Client: The target is the HTH domain-containing protein from Chloroflexota.
Target sequence: MFGNKQRKQERLQEIAEVLQQHEAISQAALARQLQMNRATLHKDLADLEKAGILLAEDDAGRLSLFSWRRRR
Starting binder sequence: GKLIIRIRPSAPSGMSDAEAEEIARDLSRALRSMIRRQRARASPAEIGRSARSIVDRFAEENDVDLEVKIRFAQ
The structures and binding effects discussed here are plausible, but they are computed, not measured. Take L27M/M34N first. Would you expect it to help this binder engage the target?

Consultant: Both residues sit on the binder's first helix. Leu27 rests against the target's Phe66, and Met34 covers the target's Glu49 and Leu54. The prediction is no: the pair should hinder engagement badly, so the starting design remains the best design so far. The model can't place this variant with confidence, so there are no new contacts to read. A likely reason is that Asn34 puts a polar group where Met34 offered a greasy one to Leu54, though the two substitutions aren't separated.

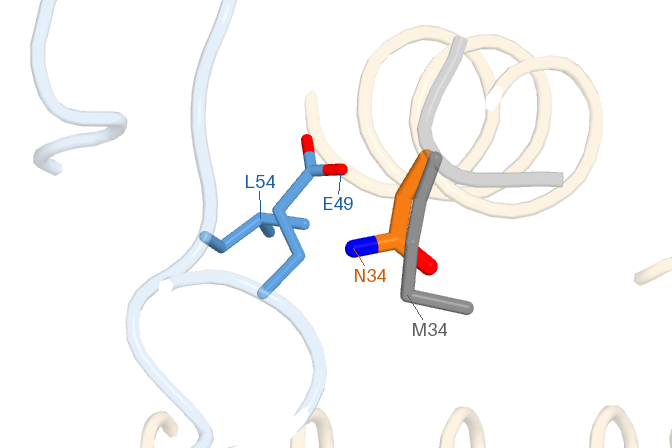
Close-up of M34N beside the target's Glu49 and Leu54, with the old side chain in gray, the new one in orange and the target's residues in blue. Dashes in these pictures mark polar contacts in a single prediction; the text follows the consensus of the predictions, so the two can differ.

Client: Next is Q38L/V64L. Does this variant bind the target more tightly than the best design so far does?

Consultant: Gln38, near the end of the first helix, lies on the target's Ala46, and its side chain hydrogen-bonds to that residue's backbone. Val64, in a loop, rests on the target's Trp68. Yes, much more tightly, according to the prediction, and this candidate becomes the best design so far. Leu38 gives up the hydrogen bond but now covers Ala46, Glu49 and Lys50, while Leu64 has no lasting contact in this model. The broader greasy contact at position 38 probably matters, but the pair was only modelled together.

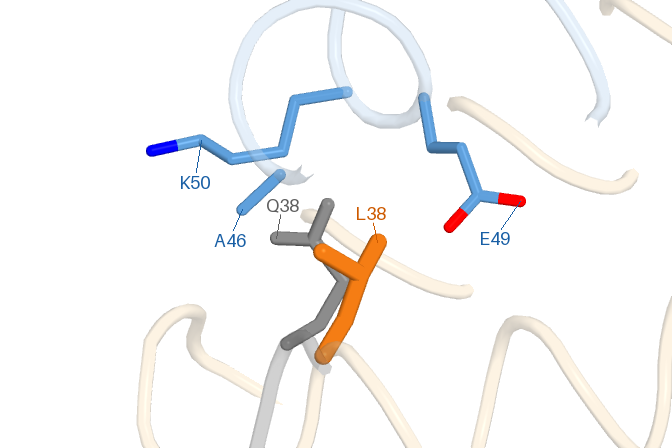
Close-up of Q38L beside the target's Ala46, Glu49 and Lys50.

Client: Building on that, is I23V/R41S/S50L an upgrade?

Consultant: Ile23, on the first helix, sits against the target's Trp68. Arg41, in the loop after that helix, hydrogen-bonds to the target's His42 and also lies on Ala46. Ser50, on the second helix, touches the target's Lys50, and its side chain hydrogen-bonds to the backbone of Glu49. Yes, a predicted upgrade, and a plain one, so all three substitutions are carried forward. Val23 keeps the contact with Trp68, Leu50 keeps the one with Lys50, and Ser41 hydrogen-bonds to Lys50, partly through its own backbone. Removing a positive charge near the target's lysines may help, but no single substitution can claim the gain.

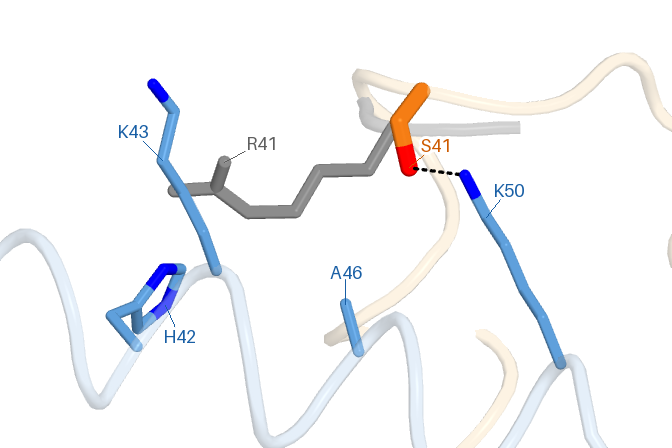
Close-up of R41S beside the target's His42, Lys43, Ala46 and Lys50.

Client: Now A30H/R57K. Would you expect it to help this binder engage the target?

Consultant: Ala30, midway along the first helix, fits against the target's Leu54 and Phe66. Arg57, on the second helix, hydrogen-bonds through its side chain to the backbone of the target's Gly52. No, the model expects it to hinder engagement severely, and the best design so far is unchanged. No trustworthy pose comes out, so the fate of either contact is unknown. Histidine is larger and more polar than alanine, which may suit the greasy spot beside Leu54 and Phe66 poorly.

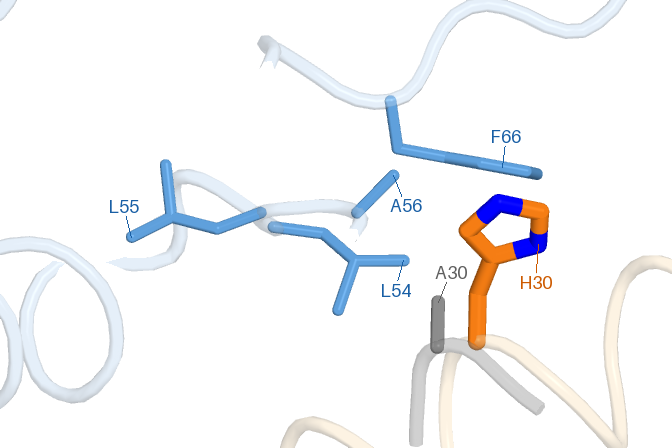
Close-up of A30H beside the target's Leu54, Leu55, Ala56 and Phe66.

Client: What about R37Y/L38V: does it bind the target more tightly than the best design so far does?

Consultant: These are neighbors on the first helix. Arg37 forms salt bridges with the target's Glu49 and Glu57 and lies along Leu55. Leu38 covers Ala46 and Lys50. No, far less tightly, by the prediction, and the variant is set aside. The model gives no reliable placement for Tyr37 or Val38. Tyrosine lacks the positive charge that pairs with the two glutamates, which is a likely part of the loss; the shorter valine may add to it.

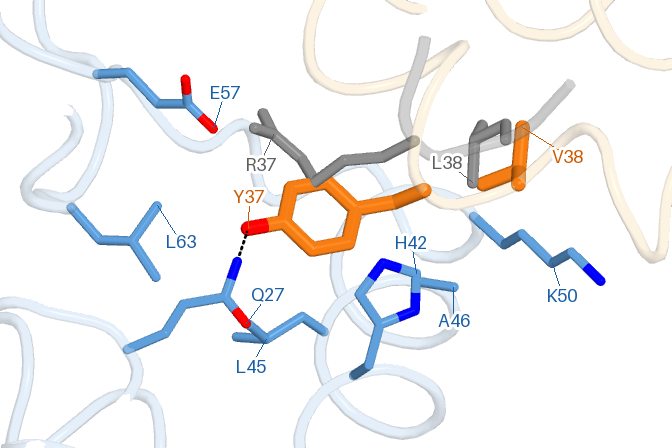
Close-up of R37Y and L38V beside the target's Gln27, His42, Leu45, Ala46, Lys50, Glu57 and Leu63.

Client: Is E22Y/L27Y/R57D an upgrade?

Consultant: Glu22, on the first helix, has no lasting contact with the target. Leu27 sits on the target's Phe66, and the side chain of Arg57 hydrogen-bonds to the backbone of Gly52. No, a steep downgrade in the predictions, so the best design so far stays. This time there is a pose to examine. Tyr22 reaches the target's Phe66 and Trp68, and Tyr27 touches Leu54 and Phe66. Asp57, however, touches nothing steadily, and Val23, Ile54 and Leu64 lose contacts with Trp68 or Leu54. The added aromatic contacts seem to come at the expense of others, though that may not be the whole explanation.

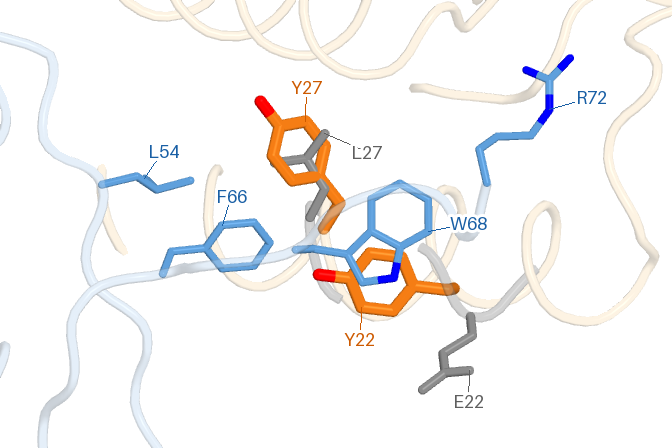
Close-up of L27Y and E22Y beside the target's Leu54, Phe66, Trp68 and Arg72.

Client: A30K/L31S comes next. Would you expect it to help this binder engage the target?

Consultant: Ala30 lies between the target's Leu54 and Phe66, and Leu31, the next residue on the helix, also rests on Leu54. No, it is predicted to hinder engagement strongly, and nothing is carried forward. The model finds no dependable arrangement for Lys30 or Ser31. Both substitutions bring polarity to a greasy patch, and lysine adds bulk and charge as well, so a poor match there is a reasonable inference.

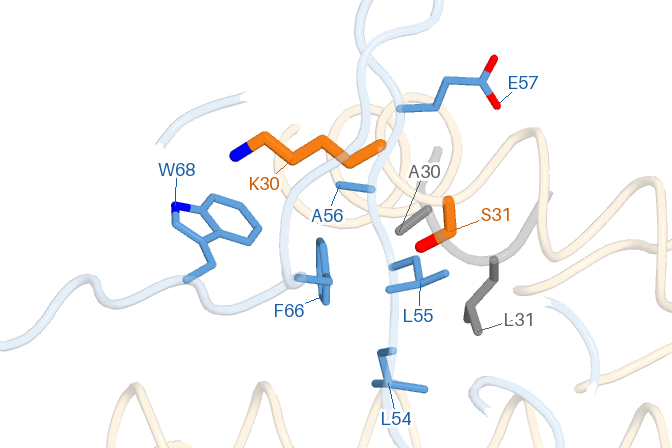
Close-up of A30K and L31S beside the target's Leu54, Leu55, Ala56, Glu57, Phe66 and Trp68.

Client: And G14S/L38F: does this variant bind the target more tightly than the best design so far does?

Consultant: Gly14, in the loop before the first helix, only grazes the target's Arg70. Leu38 covers Ala46 and Lys50. No, much less tightly, the model predicts, and the best design so far holds. Neither new residue can be placed with confidence. Phenylalanine is as greasy as leucine but bulkier, so size may be the trouble at position 38. A contribution from Ser14 can't be excluded.

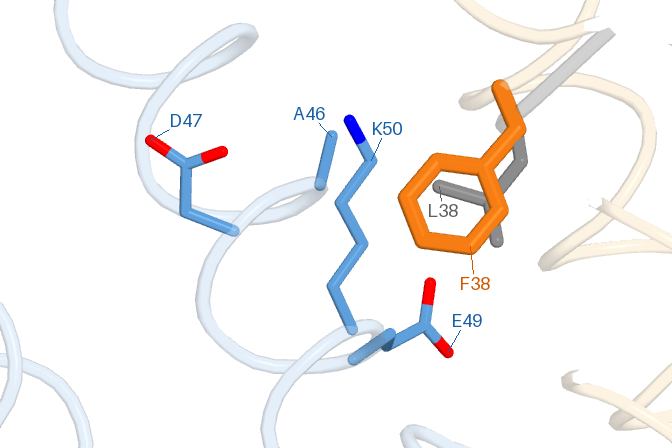
Close-up of L38F beside the target's Ala46, Asp47, Glu49 and Lys50.

Client: Is M15Q/F58K an upgrade?

Consultant: Met15, at the loop's edge before the first helix, lightly touches the target's Trp68 and Arg70. Phe58, on the second helix, rests on both Phe66 and Trp68. No, a predicted downgrade, clear but not among the most severe, and the variant is dropped. Gln15 has no lasting contact, while Lys58 holds on to Trp68 but not Phe66. Replacing an aromatic ring with a charged chain beside two aromatic residues probably costs something, though the Met15 change may share the blame.

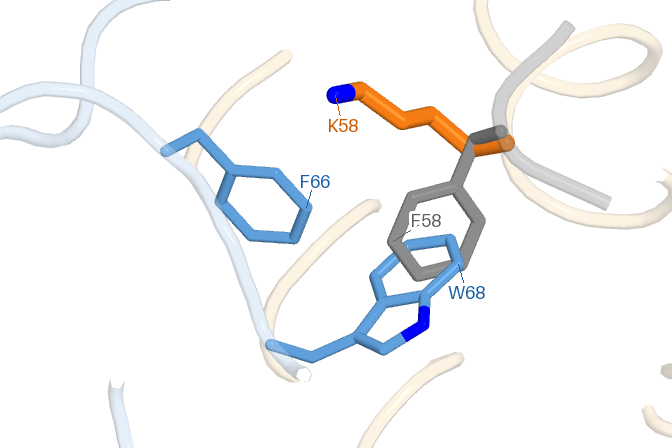
Close-up of F58K beside the target's Phe66 and Trp68.

Client: Consider S13E/V68L. Would you expect it to help this binder engage the target?

Consultant: Ser13 is in the loop before the first helix and Val68 is on the binder's second strand. Neither touches the target steadily. Yes, the model expects it to help, by a plain margin, and this candidate becomes the best design so far. Even so, Glu13 and Leu68 make no steady contact themselves. The change appears at Glu19, which now lies on the target's Arg71. Glu13's negative charge might suit the arginine-rich end of the target from a distance, but the contacts don't really explain the gain.

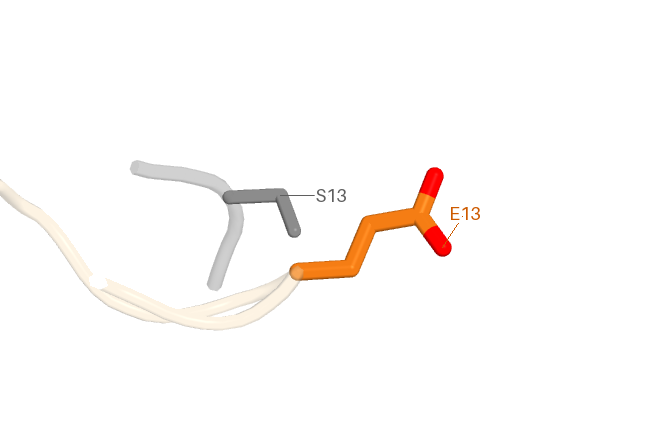
Close-up of S13E, with no target residue close enough to be drawn.

Client: From that design, does L27N/R57E bind the target more tightly than the best design so far does?

Consultant: Leu27 still rests on the target's Phe66, while Arg57 now only brushes Gly52. No, far less tightly, by the prediction, and the best design so far is kept. The model offers no pose firm enough to show what Asn27 or Glu57 does. Asparagine is polar where leucine met an aromatic ring, a plausible source of trouble, but the reversed charge at position 57 arrives with it.

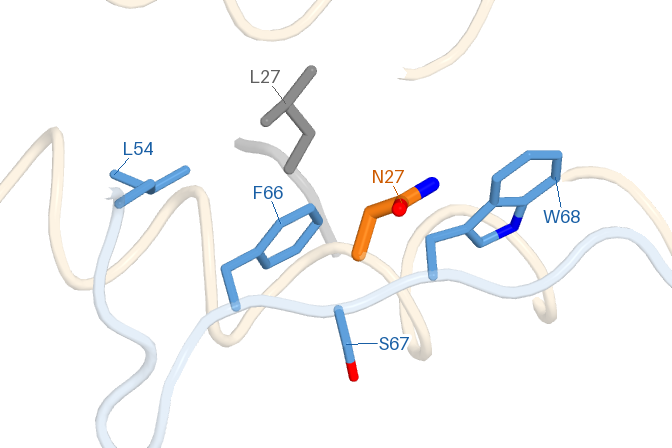
Close-up of L27N, laid onto the earlier design's pose, beside the target's Leu54, Phe66, Ser67 and Trp68.

Client: Is R29H/L64F an upgrade?

Consultant: Arg29, on the first helix, comes only fleetingly near the target's Glu57. Leu64, in the loop after the second helix, sits on Trp68. No, a plain downgrade as modelled, so neither substitution is kept. His29 actually gains a hydrogen bond from its side chain to the backbone of Glu57, but Phe64 has no steady contact with the target. Losing the greasy contact with Trp68 may outweigh the new hydrogen bond.

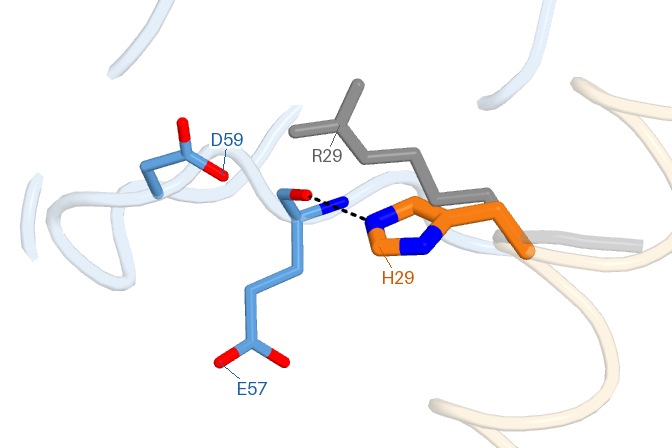
Close-up of R29H beside the target's Glu57 and Asp59.

Client: Now E19Y/M34G. Would you expect it to help this binder engage the target?

Consultant: Glu19, early in the first helix, lies on the target's Arg71, and its side chain hydrogen-bonds to that residue's backbone. Met34 covers Glu49 and Leu54. No, engagement should suffer greatly, the model predicts, and the best design so far stands. The variant has no confidently modelled pose. Glycine leaves no side chain to cover Leu54, and tyrosine lacks glutamate's negative charge near Arg71; either could contribute.

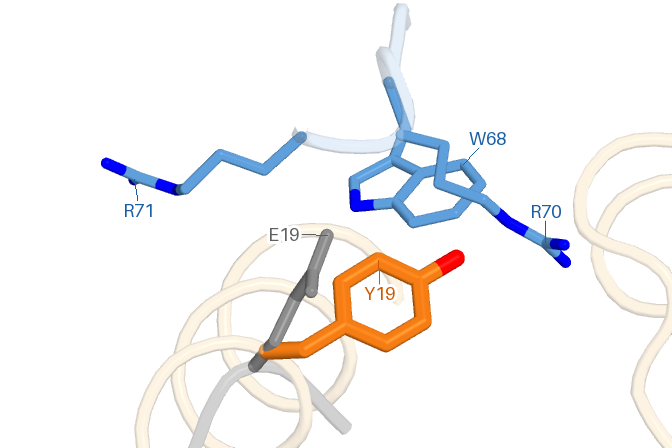
Close-up of E19Y, laid onto the earlier design's pose, beside the target's Trp68, Arg70 and Arg71.

Client: Does the R37S/L50A variant bind the target more tightly than the best design so far does?

Consultant: Arg37 makes salt bridges to the target's Glu49 and Glu57 and lies along Leu55. Leu50, on the second helix, rests on the target's Lys50. No, much less tightly, the prediction says, and the variant goes no further. The positions of Ser37 and Ala50 are too uncertain to interpret. Serine is short and uncharged, so it can't replace arginine's salt bridges, which is the likelier problem, although Ala50 also offers less surface than leucine.

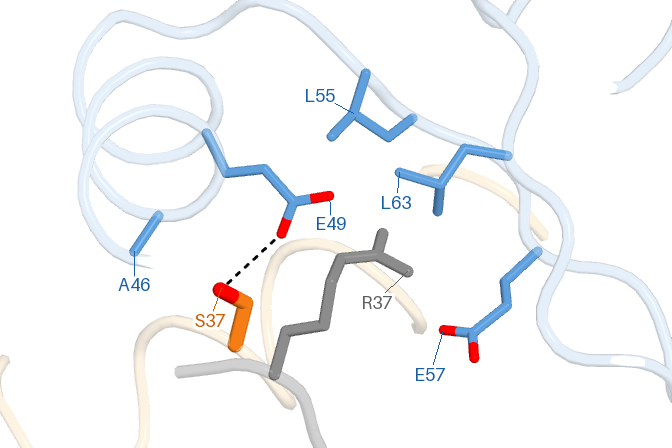
Close-up of R37S beside the target's Ala46, Glu49, Leu55, Glu57 and Leu63.

Client: Is P12G/M15A/S33R an upgrade?

Consultant: Pro12, in the loop before the first helix, barely reaches the target's Arg70. Met15 now rests on both Trp68 and Arg70. Ser33, on the first helix, comes close to Glu57 without a firm contact. No, a predicted downgrade of plain size, and the best design so far remains. Arg33 does settle against Glu57, but Gly12 and Ala15 touch nothing steadily, and Glu19 loses its contacts with Arg71. Alanine is probably too short to replace methionine's greasy contact, though the three substitutions aren't separated.

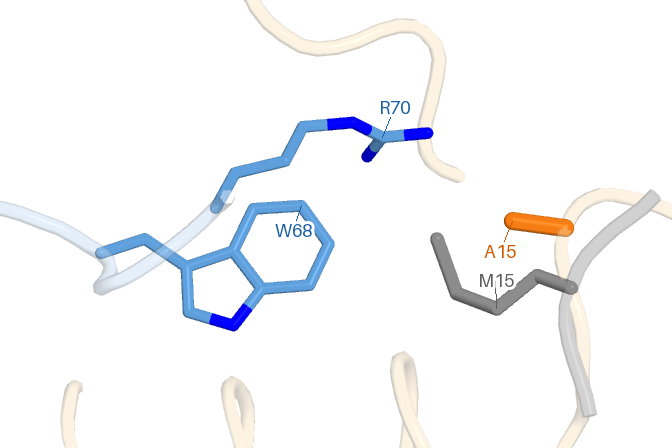
Close-up of M15A beside the target's Trp68 and Arg70.

Client: And E22D/L27F: would you expect it to help this binder engage the target?

Consultant: Glu22 just grazes the target's Arg71, and Leu27 rests on Phe66. No, it should hinder engagement, and by a large margin in the predictions, so the best design so far is unchanged. Phe27 touches both Leu54 and Phe66, and Asp22 comes near Trp68. Meanwhile Met15 loses Arg70 and Asn62 loses Trp68. The bulkier ring may disturb neighboring contacts, but those losses look modest beside so large a predicted drop.

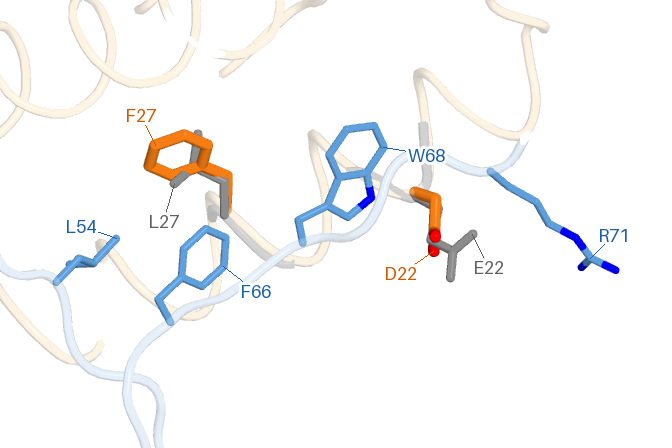
Close-up of L27F and E22D beside the target's Leu54, Phe66, Trp68 and Arg71.

Client: Which design finishes as the overall best?

Consultant: The one that adds S13E/V68L to the two earlier gains, Q38L/V64L and I23V/R41S/S50L. It is predicted to bind far better than the starting design.
Final binder sequence: GKLIIRIRPSAPEGMSDAEAEEVARDLSRALRSMIRRLRASASPAEIGRLARSIVDRFAEENDLDLELKIRFAQ

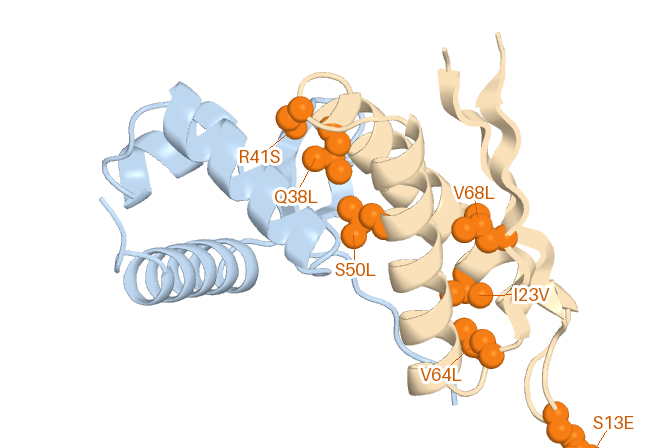
The whole final complex, with the target in pale blue, the binder in pale orange and the side chains that differ from the start as orange spheres.

Client: So what does this target want from a binder?

Consultant: The predictions favor a greasy first helix with one well-placed positive charge. Leu27, Ala30, Leu31 and Met34 face the target's Leu54 and Phe66, and every variant that alters them fares far worse. Position 30 seems to want something small, and 31 and 34 something greasy. At 27, even greasy or aromatic replacements fail, so leucine is the safest choice. Arg37 should stay, to pair with the target's Glu49 and Glu57.

Near the target's Ala46 and Lys50, leucine is favored at 38, where both valine and phenylalanine appear in much weaker candidates. Leu50 and Ser41 belong to a favorable set, but their separate shares are unknown. Around Trp68, the predictions favor greasy side chains at 15, 23, 58 and 64, with Phe58 also covering Phe66. Glu19 suits the arginine-rich end of the target.

What to avoid is polarity or extra bulk against Leu54 and Phe66, and the loss of Arg37's charge. Changing Arg57 also looks risky, since lysine, aspartate and glutamate there all appear in far weaker candidates. Most of these substitutions were modelled in combination, so each position's share remains an inference.